The binder covered a patch of the TfoX N-terminal domain-containing protein from Alphaproteobacteria where a helix, bearing both nonpolar and acidic side chains, lies beside several loops.

Target sequence: MAYDEELTARLRAALEGLVGLVEKRMMGAVCFMVDGNMICGADRAKTGERRFLFRVGKDHQDEALARPGAKLMEMGGRTMSGFIFVDAEDCGDDALRSWVALALDFVGTLPPKTEAKR

The starting binder was a nanobody of 126 residues: EVQLVESGGGLVQPGGSLRLSCAASGFTFSKYWMYWVRQAPGKGLEWVATISKGGRIIYYVDSVKGRFTISRDNAKKSLYLQMNSLRAEDTAVYYCARPLGWIYYGGFLELGLEYRGQGTLVTVSS

The two are predicted to dock like this:
């Protein structure tokens, strides 16, 4: 995965005002976190596609995959349940807000990792 | 029928504090994200704060960050806004709101809020 400055800036704008938001660099891209839990990020695929990544969780996965441009994340031939790539071409600002909301709806159910690691 | 009833408004001096409450009925409160919005005299609606179903995801508009605290009690079907360090610019009618399924912050009024109460007036004046 490679850093996409424009898409990352769009995510940062969509997350403006979120209490406890942290940006963490992972594999050369910026990952947006709350309470130690990943929410989303953006990258460029090696084939050139500009895309967002959202952690929506298993319970939201079927809903997420019905949306335009959504695909399950794969790493090393392994499907990563609950992680969805979204092609940037299918993701205007309204769609982006909807994806961020879906991810936060899931992430907000998770225990804080910072507190869990104390 | 969805109902939202705000209370706790009043006249308060600059620097003072006030706690708003919102009683919800007619829907499963714990399944919805909730908002506070406000309308100053002669102005449009301004989004103030957002809280997720379980209370863990919270957003504020920049002008109130650090001064206001949104909270909820799902067992009591109640939403709260603790307002500290109040300023004249905070004078407004405050509404609690249930969205149409989008998280709205900043320019949110392009997408309607499905339900809001009658509001409670907060006046910050000496």
């Amino acid at each position: 995965m490679a850093y996409d400055e424009e898409l990352t800036a769009r995510l940062r704008a969509a997350l403006e005002g979120l209490v406890g938001l942290v940006e963490k660099r992972m594999m050369g891209a910026v990952c947006f976190m709350v309470d130690g839990n990943m929410i989303c990020g953006a990258d460029r695929a090696k084939t050139g596609e500009r895309r967002f990544l959202f952690r929506v969780g298993k319970d939201h996965q079927d809903e997420a995959l019905a949306r335009p441009g959504a695909k399950l994340m794969e790493m090393g031939g392994r499907t990563m349940s609950g992680f969805i790539f979204v092609d940037a071409e299918d993701c205007g600002d309204d769609a982006l807000r909807s994806w961020v909301a879906l991810a936060l709806d899931f992430v907000g159910t998770l225990p804080p990792k910072t507190e869990a690691k104390r | 029928e969805v109902q939202l009833v705000e209370s706790g408004g009043g006249l308060v001096q600059p620097g003072g504090s006030l706690r708003l409450s919102c009683a919800a009925s007619g829907f499963t409160f714990s399944k919805y994200w909730m908002y506070w919005v406000r309308q100053a005299p002669g102005k449009g609606l301004e989004w103030v704060a957002t809280i997720s179903k379980g209370g863990r995801i919270i957003y504020y508009v920049d002008s109130v960050k650090g001064r206001f605290t949104i909270s909820r009690d799902n067992a009591k079907k109640s939403l709260y806004l603790q307002m500290n360090s109040l300023r004249a610019e905070d004078t407004a009618v405050y509404y609690c709101a249930r969205p149409l399924g989008w998280i709205y912050y900043g320019g949110f009024l392009e997408l309607g809020l499905e339900y809001r109460g009658q509001g409670t007036l907060v006046t910050v004046s000496s």

All structures were predicted, and each effect came from comparing computed interfaces, with nothing measured. Numbering runs sequentially along each chain and follows no antibody scheme.

At the start, the binder's CDR2 loop and adjoining framework lay along a target loop, making backbone hydrogen bonds to its Gly17 and Val19, while binder Trp33 in CDR1 rested on the target helix at Leu104 and Asp105. Each trial mutated the reference, the best binder so far, and was compared with it.

Trial 1 changed Lys53 to Phe in CDR2, where the lysine had formed a salt bridge with target Asp105. The variant ranked far worse. It could not be placed reliably on the target, plausibly because a neutral ring cannot replace a charge pair.

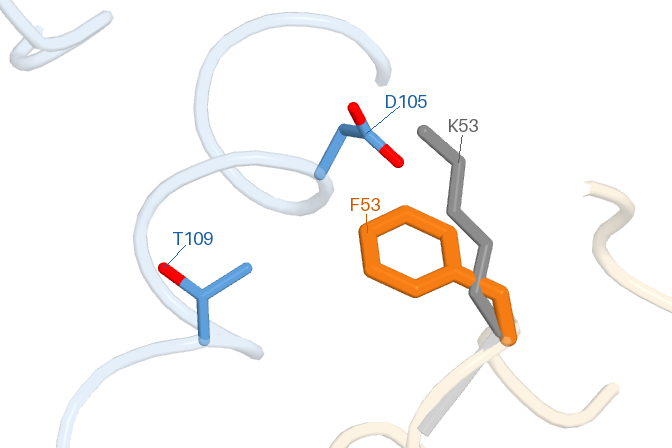
Lys53 to Phe near target Asp105 and Thr109, overlaid on the earlier pose, with the old side chain gray, the new one orange and target residues blue. These views use one predicted model apiece and draw its polar contacts as dashes; the text follows the consensus of the predictions, so the two can differ.

Trial 2 combined Ile57 to Tyr with Leu111 to Arg. The isoleucine had nestled against target Val34, Leu104 and Gly108, while the CDR3 leucine had no steady partner. Predicted binding was greatly reduced, and the pose became uncertain. Tyrosine may have been too bulky, although either mutation could have been responsible.

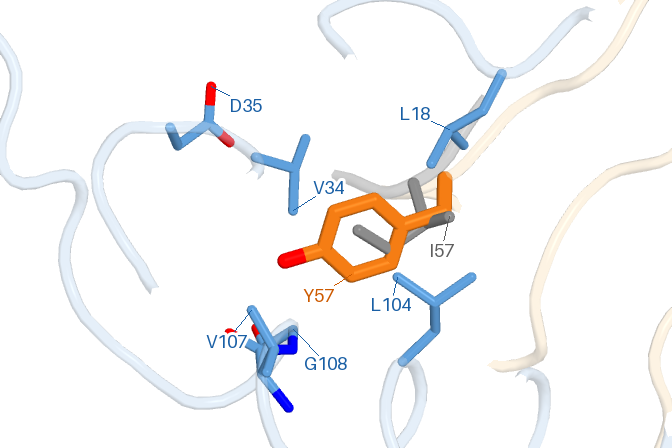
Ile57 to Tyr among target Val34, Leu104 and Gly108.

Trial 3 changed Tyr59 to Phe, at a ring lying against target Leu15, Glu16, Gly17, Leu18 and Leu104. Predicted affinity increased greatly, and this variant became the reference. Phenylalanine touched the same residues. Since it lacks only the hydroxyl, the site probably disfavored burying that polar group, which must give up its bonds to water.

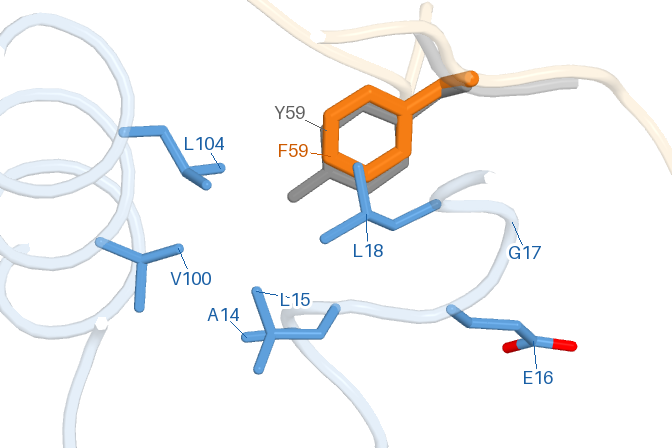
Tyr59 to Phe beside target Leu15 through Leu18 and Leu104.

Trial 4 took Phe59 to Trp, between the same target loop and Leu104. This ranked far worse. Tryptophan still met target Gly17, Leu18 and Leu104, but exchanged packing on Leu15 and Glu16 for hydrogen bonds to their backbone. Those bonds apparently did not repay the poorer fit of a larger ring.

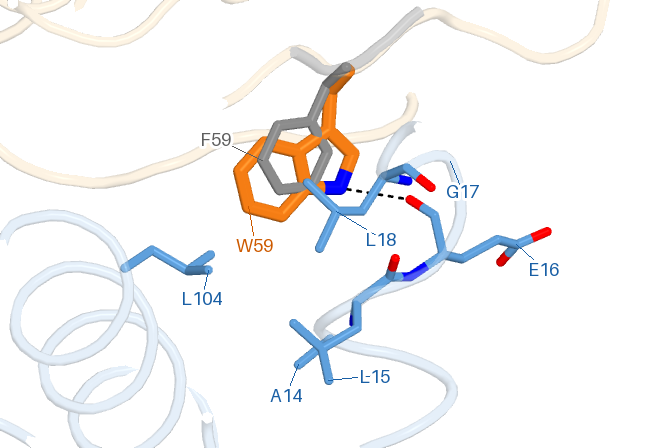
Phe59 to Trp with target Leu15, Glu16 and Leu104.

In trial 5, Lys53 to Glu reversed the charge that had paired with target Asp105. Predicted affinity decreased sharply. Two negative groups now sat close together and presumably repelled each other. With trial 1, this suggested that the position needed its positive charge.

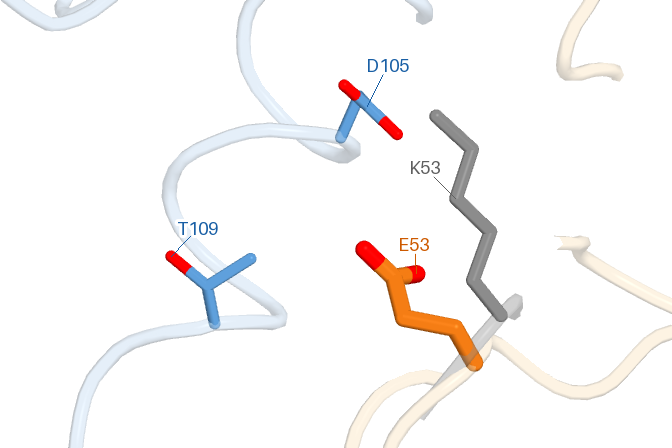
Lys53 to Glu near target Asp105 and Thr109.

Trial 6 changed Ile57 to Leu, reshaping the side chain against target Val34, Leu104 and Gly108. Predicted binding was essentially unchanged, so the reference kept isoleucine. Leucine held those contacts and reached target Leu18. Elsewhere, binder Tyr104 met target Val100, and binder Trp33 lost its hydrogen bond to target Asp105. Either aliphatic shape seemed to suit this nonpolar patch.

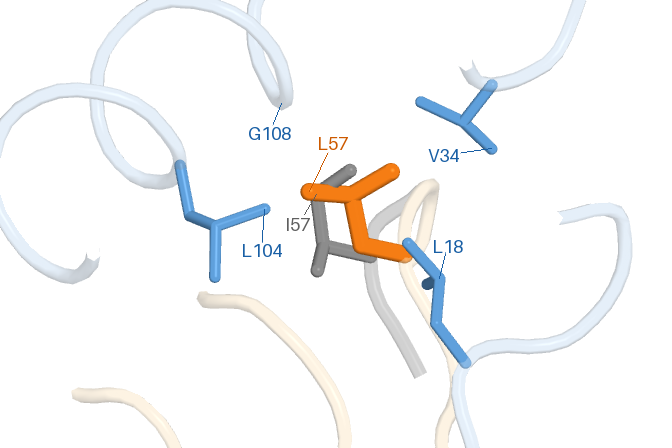
Ile57 to Leu among target Leu18, Val34, Leu104 and Gly108.

Trial 7 paired Ile57 to Gly, on that same patch, with Glu110 to Asn, at a CDR3 position lacking steady contact. The pair was expected to hurt badly, and no dependable pose emerged. Removing the isoleucine side chain probably left a gap and loosened the backbone, though its effect was not isolated.

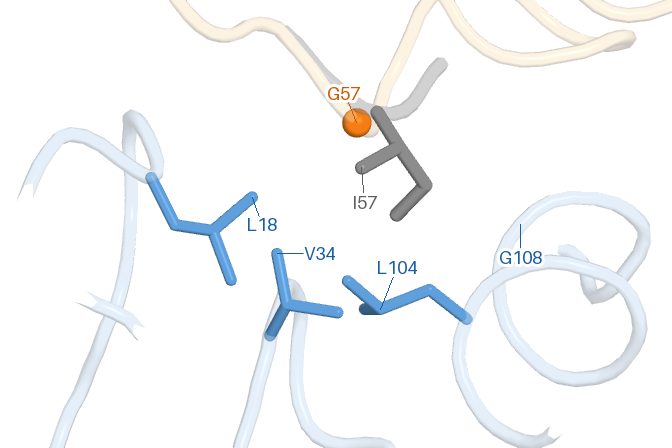
Ile57 to Gly with target Val34, Leu104 and Gly108.

Trial 8 joined Phe59 to Tyr with Glu110 to Ser. Only the phenylalanine had lasting contacts, with target Leu15 through Leu18 and Leu104. The variant ranked far worse. Tyrosine kept those neighbors and serine found none, so trial 3 pointed to the restored hydroxyl as the likely cost.

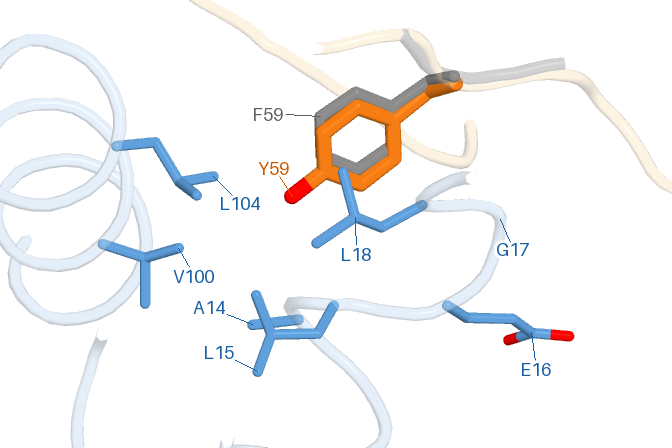
Phe59 to Tyr beside target Leu15 through Leu18 and Leu104.

Trial 9 changed Phe59 to Arg, in its leucine-lined site, and Tyr105 to Arg. The CDR3 tyrosine had touched target Arg97, Val100 and Ala101 and hydrogen-bonded to the Arg97 backbone. Predicted binding was much reduced, leaving the binder's placement unclear. Burying a charge among leucines, or bringing one near target Arg97, could each have been costly.

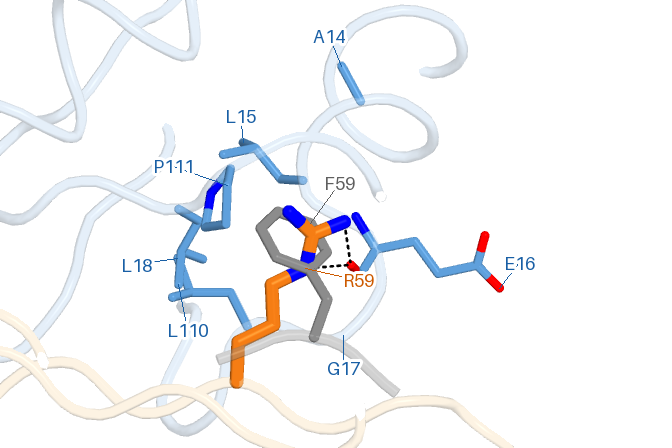
Phe59 to Arg with target Leu15, Leu18, Leu110 and Pro111.

Trial 10 combined Phe59 to Tyr, against the target loop, with Gly106 to Phe, where CDR3 had no stable contact. It ranked far worse and gave no trustworthy pose. The hydroxyl probably contributed again, which left the effect of the added CDR3 ring unknown.

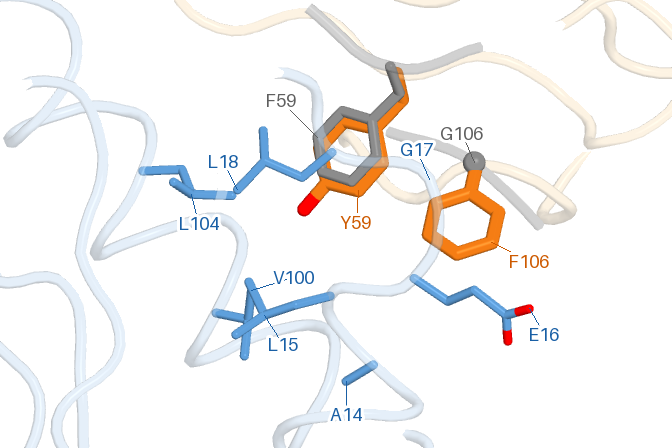
Phe59 to Tyr and Gly106 to Phe with target Leu15, Leu18, Val100 and Leu104.

Trial 11 made Arg56 to Asn and Phe59 to Glu. The arginine had leaned on target Pro112 and hydrogen-bonded to the backbone of target Leu110, while the ring lay among the target leucines. Predicted affinity decreased steeply, and the pose was unresolved. A carboxylate seemed ill suited to nonpolar surroundings, and asparagine may have lacked arginine's reach.

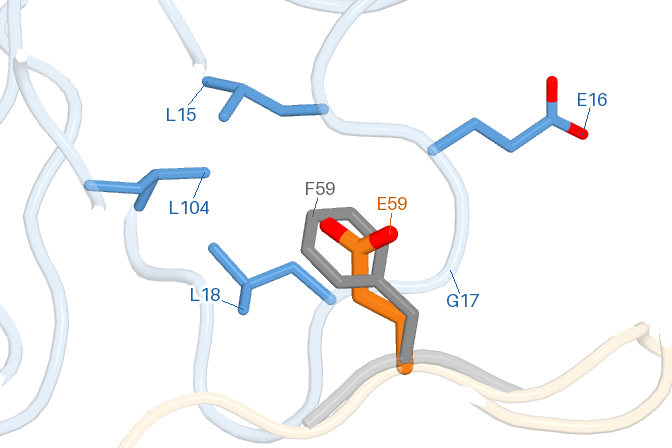
Phe59 to Glu, overlaid on the earlier pose, with target Leu15 through Leu18 and Leu104.

Trial 12 altered the same contacts with Arg56 to Tyr and Phe59 to Ser. These mutations were expected to hurt greatly. No reliable structure was available to explain why, but serine was probably too small and polar to stand in for the ring, and losing the arginine may have added to the cost.

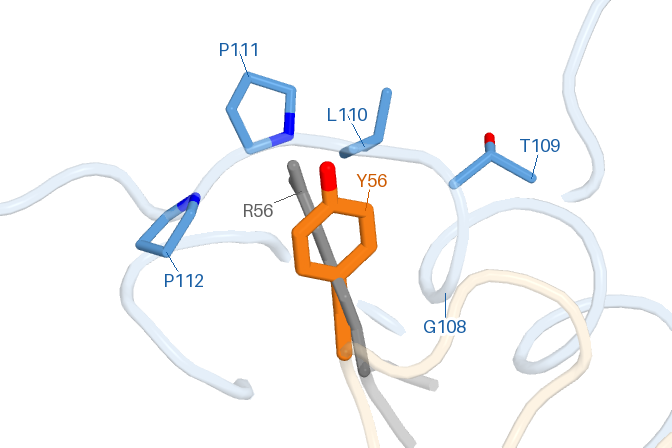
Arg56 to Tyr beside target Gly108 through Pro112.

Trial 13 coupled Ser52 to Gly, at a CDR2 position without steady contact, with Phe59 to Tyr, beside the target loop. The result ranked far worse. Glycine gained no partner, and tyrosine kept the ring's contacts except target Leu15, again consistent with a poorly accommodated hydroxyl.

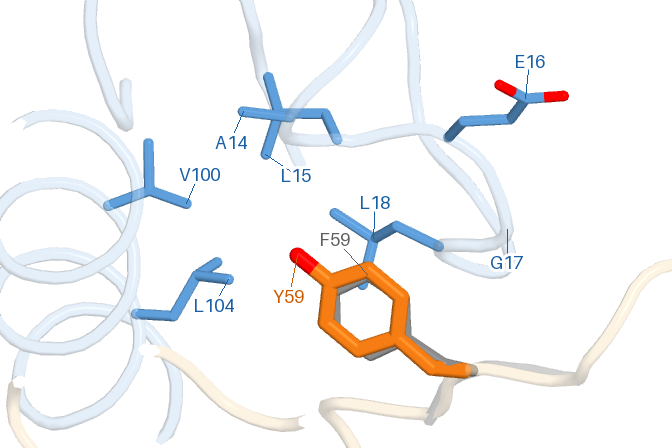
Phe59 to Tyr with target Ala14 through Leu18, Val100 and Leu104.

Trial 14 changed Tyr104 to Pro and Gly106 to Leu in CDR3. The tyrosine had rested on target Ala101, and the glycine had no regular partner. Predicted binding was improved, and both mutations entered the reference. Proline only grazed target Ala101, but leucine covered it and Val100. Binder Ile103 also settled against target Ala101 and Asp105, and binder Asp62 no longer sat near the like-charged target Glu16. Better nonpolar coverage of the helix was a likely reason, though neither mutation could be credited alone.

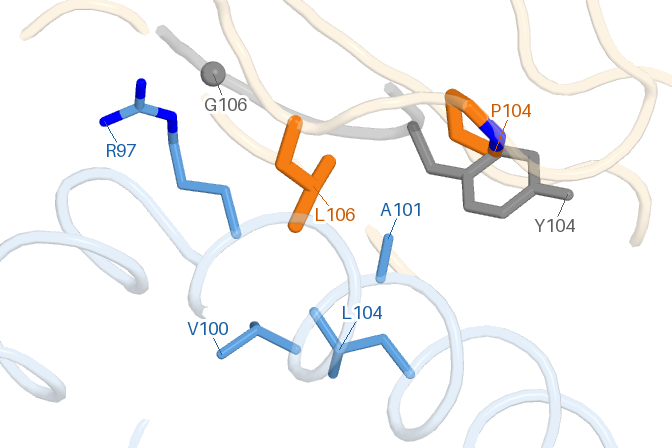
Gly106 to Leu and Tyr104 to Pro near target Val100 and Ala101, with the old binder overlaid on the new pose.

Trial 15 made Ile58 to Thr and Tyr105 to Phe. The isoleucine had packed against target Val19 and shared a backbone hydrogen bond with it. In the new reference, the tyrosine hydrogen-bonded to target Asp94 and Arg97 and touched Asp94 and Ser98. The variant ranked far worse. Threonine kept only the backbone bond, and phenylalanine just brushed target Ala14. Binder Phe59, Ile103 and Leu106 each lost some packing, and binder Asp62 again approached target Glu16, suggesting a general loosening of the interface.

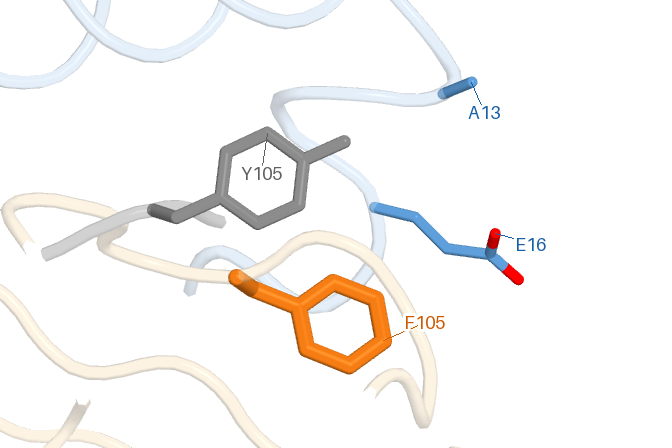
Tyr105 to Phe with target Ala13 and Glu16, the old binder overlaid on the new pose.

Trial 16 combined Trp102 to Arg, at a position without steady contact, with Tyr105 to Thr, which replaced the ring beside target Asp94, Arg97 and Ser98. Predicted affinity increased, and both mutations were carried forward. Neither new side chain consistently touched the target, so the contacts did not explain the gain.

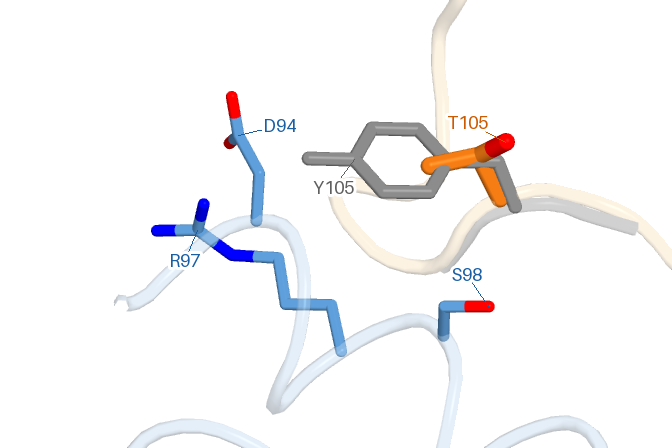
Tyr105 to Thr with target Asp94, Arg97 and Ser98.

Trial 17 paired Arg56 to Ile with Phe59 to His. By now the arginine formed a salt bridge with target Asp35 and touched Gly108, besides its Leu110 and Pro112 contacts, while the ring had its usual neighbors. Predicted binding was greatly reduced, and the pose shifted. Isoleucine packed broadly, including on target Val34 and Val107, but the salt bridge was gone. Histidine bonded to the backbone of target Leu18 while leaving Leu15, Glu16 and Leu104, and binder Tyr60 lost its backbone bond to target Gly17. The new contacts apparently could not make up for those lost.

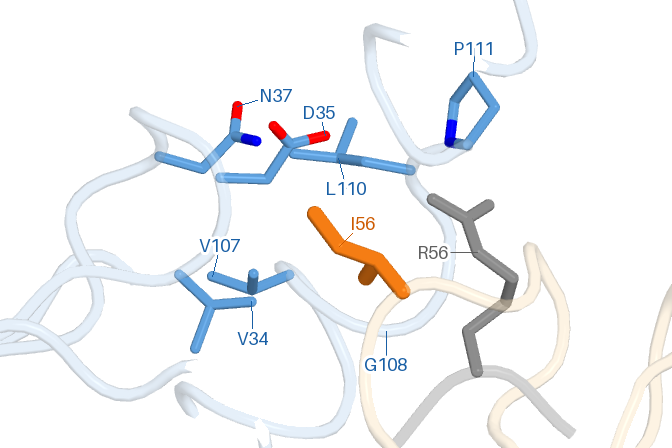
Arg56 to Ile among target Val34, Asp35, Val107 and Leu110.

Trial 18 joined Phe59 to Tyr, in the leucine-lined site, with Gly107 to Pro, where the glycine had only skimmed target Arg97. It ranked worse, and the reference stood. Tyrosine retained the ring's contacts and proline lay against target Arg97, but any benefit was probably outweighed by the hydroxyl.

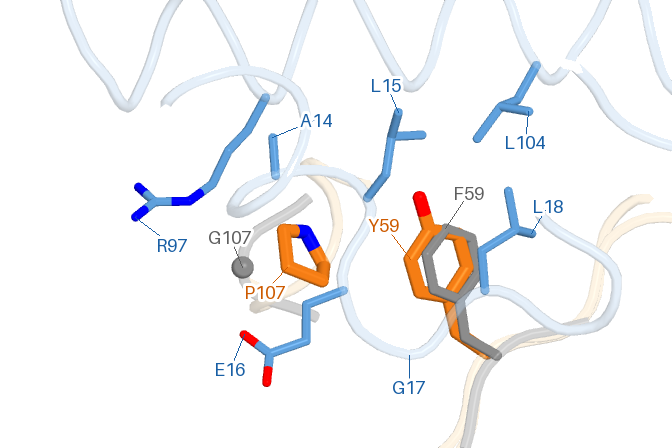
Phe59 to Tyr and Gly107 to Pro with target Leu15, Leu18, Arg97 and Leu104.

The best design was that of trial 16, carrying Tyr59 to Phe, Trp102 to Arg, Tyr104 to Pro, Tyr105 to Thr and Gly106 to Leu. It ranked far better than the start, and its interface was predicted with confidence.

Its sequence: EVQLVESGGGLVQPGGSLRLSCAASGFTFSKYWMYWVRQAPGKGLEWVATISKGGRIIFYVDSVKGRFTISRDNAKKSLYLQMNSLRAEDTAVYYCARPLGRIPTLGFLELGLEYRGQGTLVTVSS

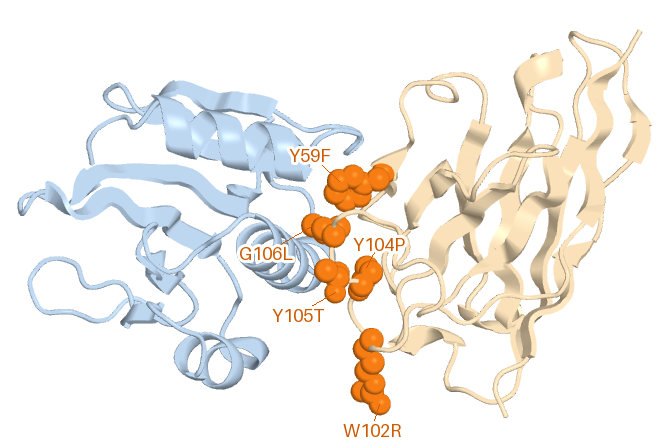
The whole final complex, with the target pale blue, the binder pale orange and side chains that differ from the start as orange spheres.

Against this target, the predictions favored a binder anchored by CDR2. The clearest preferences were phenylalanine at binder position 59, among the target leucines, and a positive charge at 53, facing target Asp105. A medium aliphatic side chain, isoleucine or leucine, suited position 57. The best design also kept Trp33 on the helix, the backbone bonds of Ile58 and Tyr60 to the target loop, and Arg56 near target Asp35, although none of these was tested alone. In CDR3, the favored arrangement laid nonpolar Ile103 and Leu106 on the helix around target Ala101 and did not require a tyrosine at binder position 105.

The predictions disfavored a hydroxyl or a larger ring at binder position 59, and an acidic or aromatic residue at 53. On the weaker evidence of paired mutations, they also argued against charged or smaller polar residues at 59, glycine or tyrosine at 57, and replacing Arg56 or Ile58.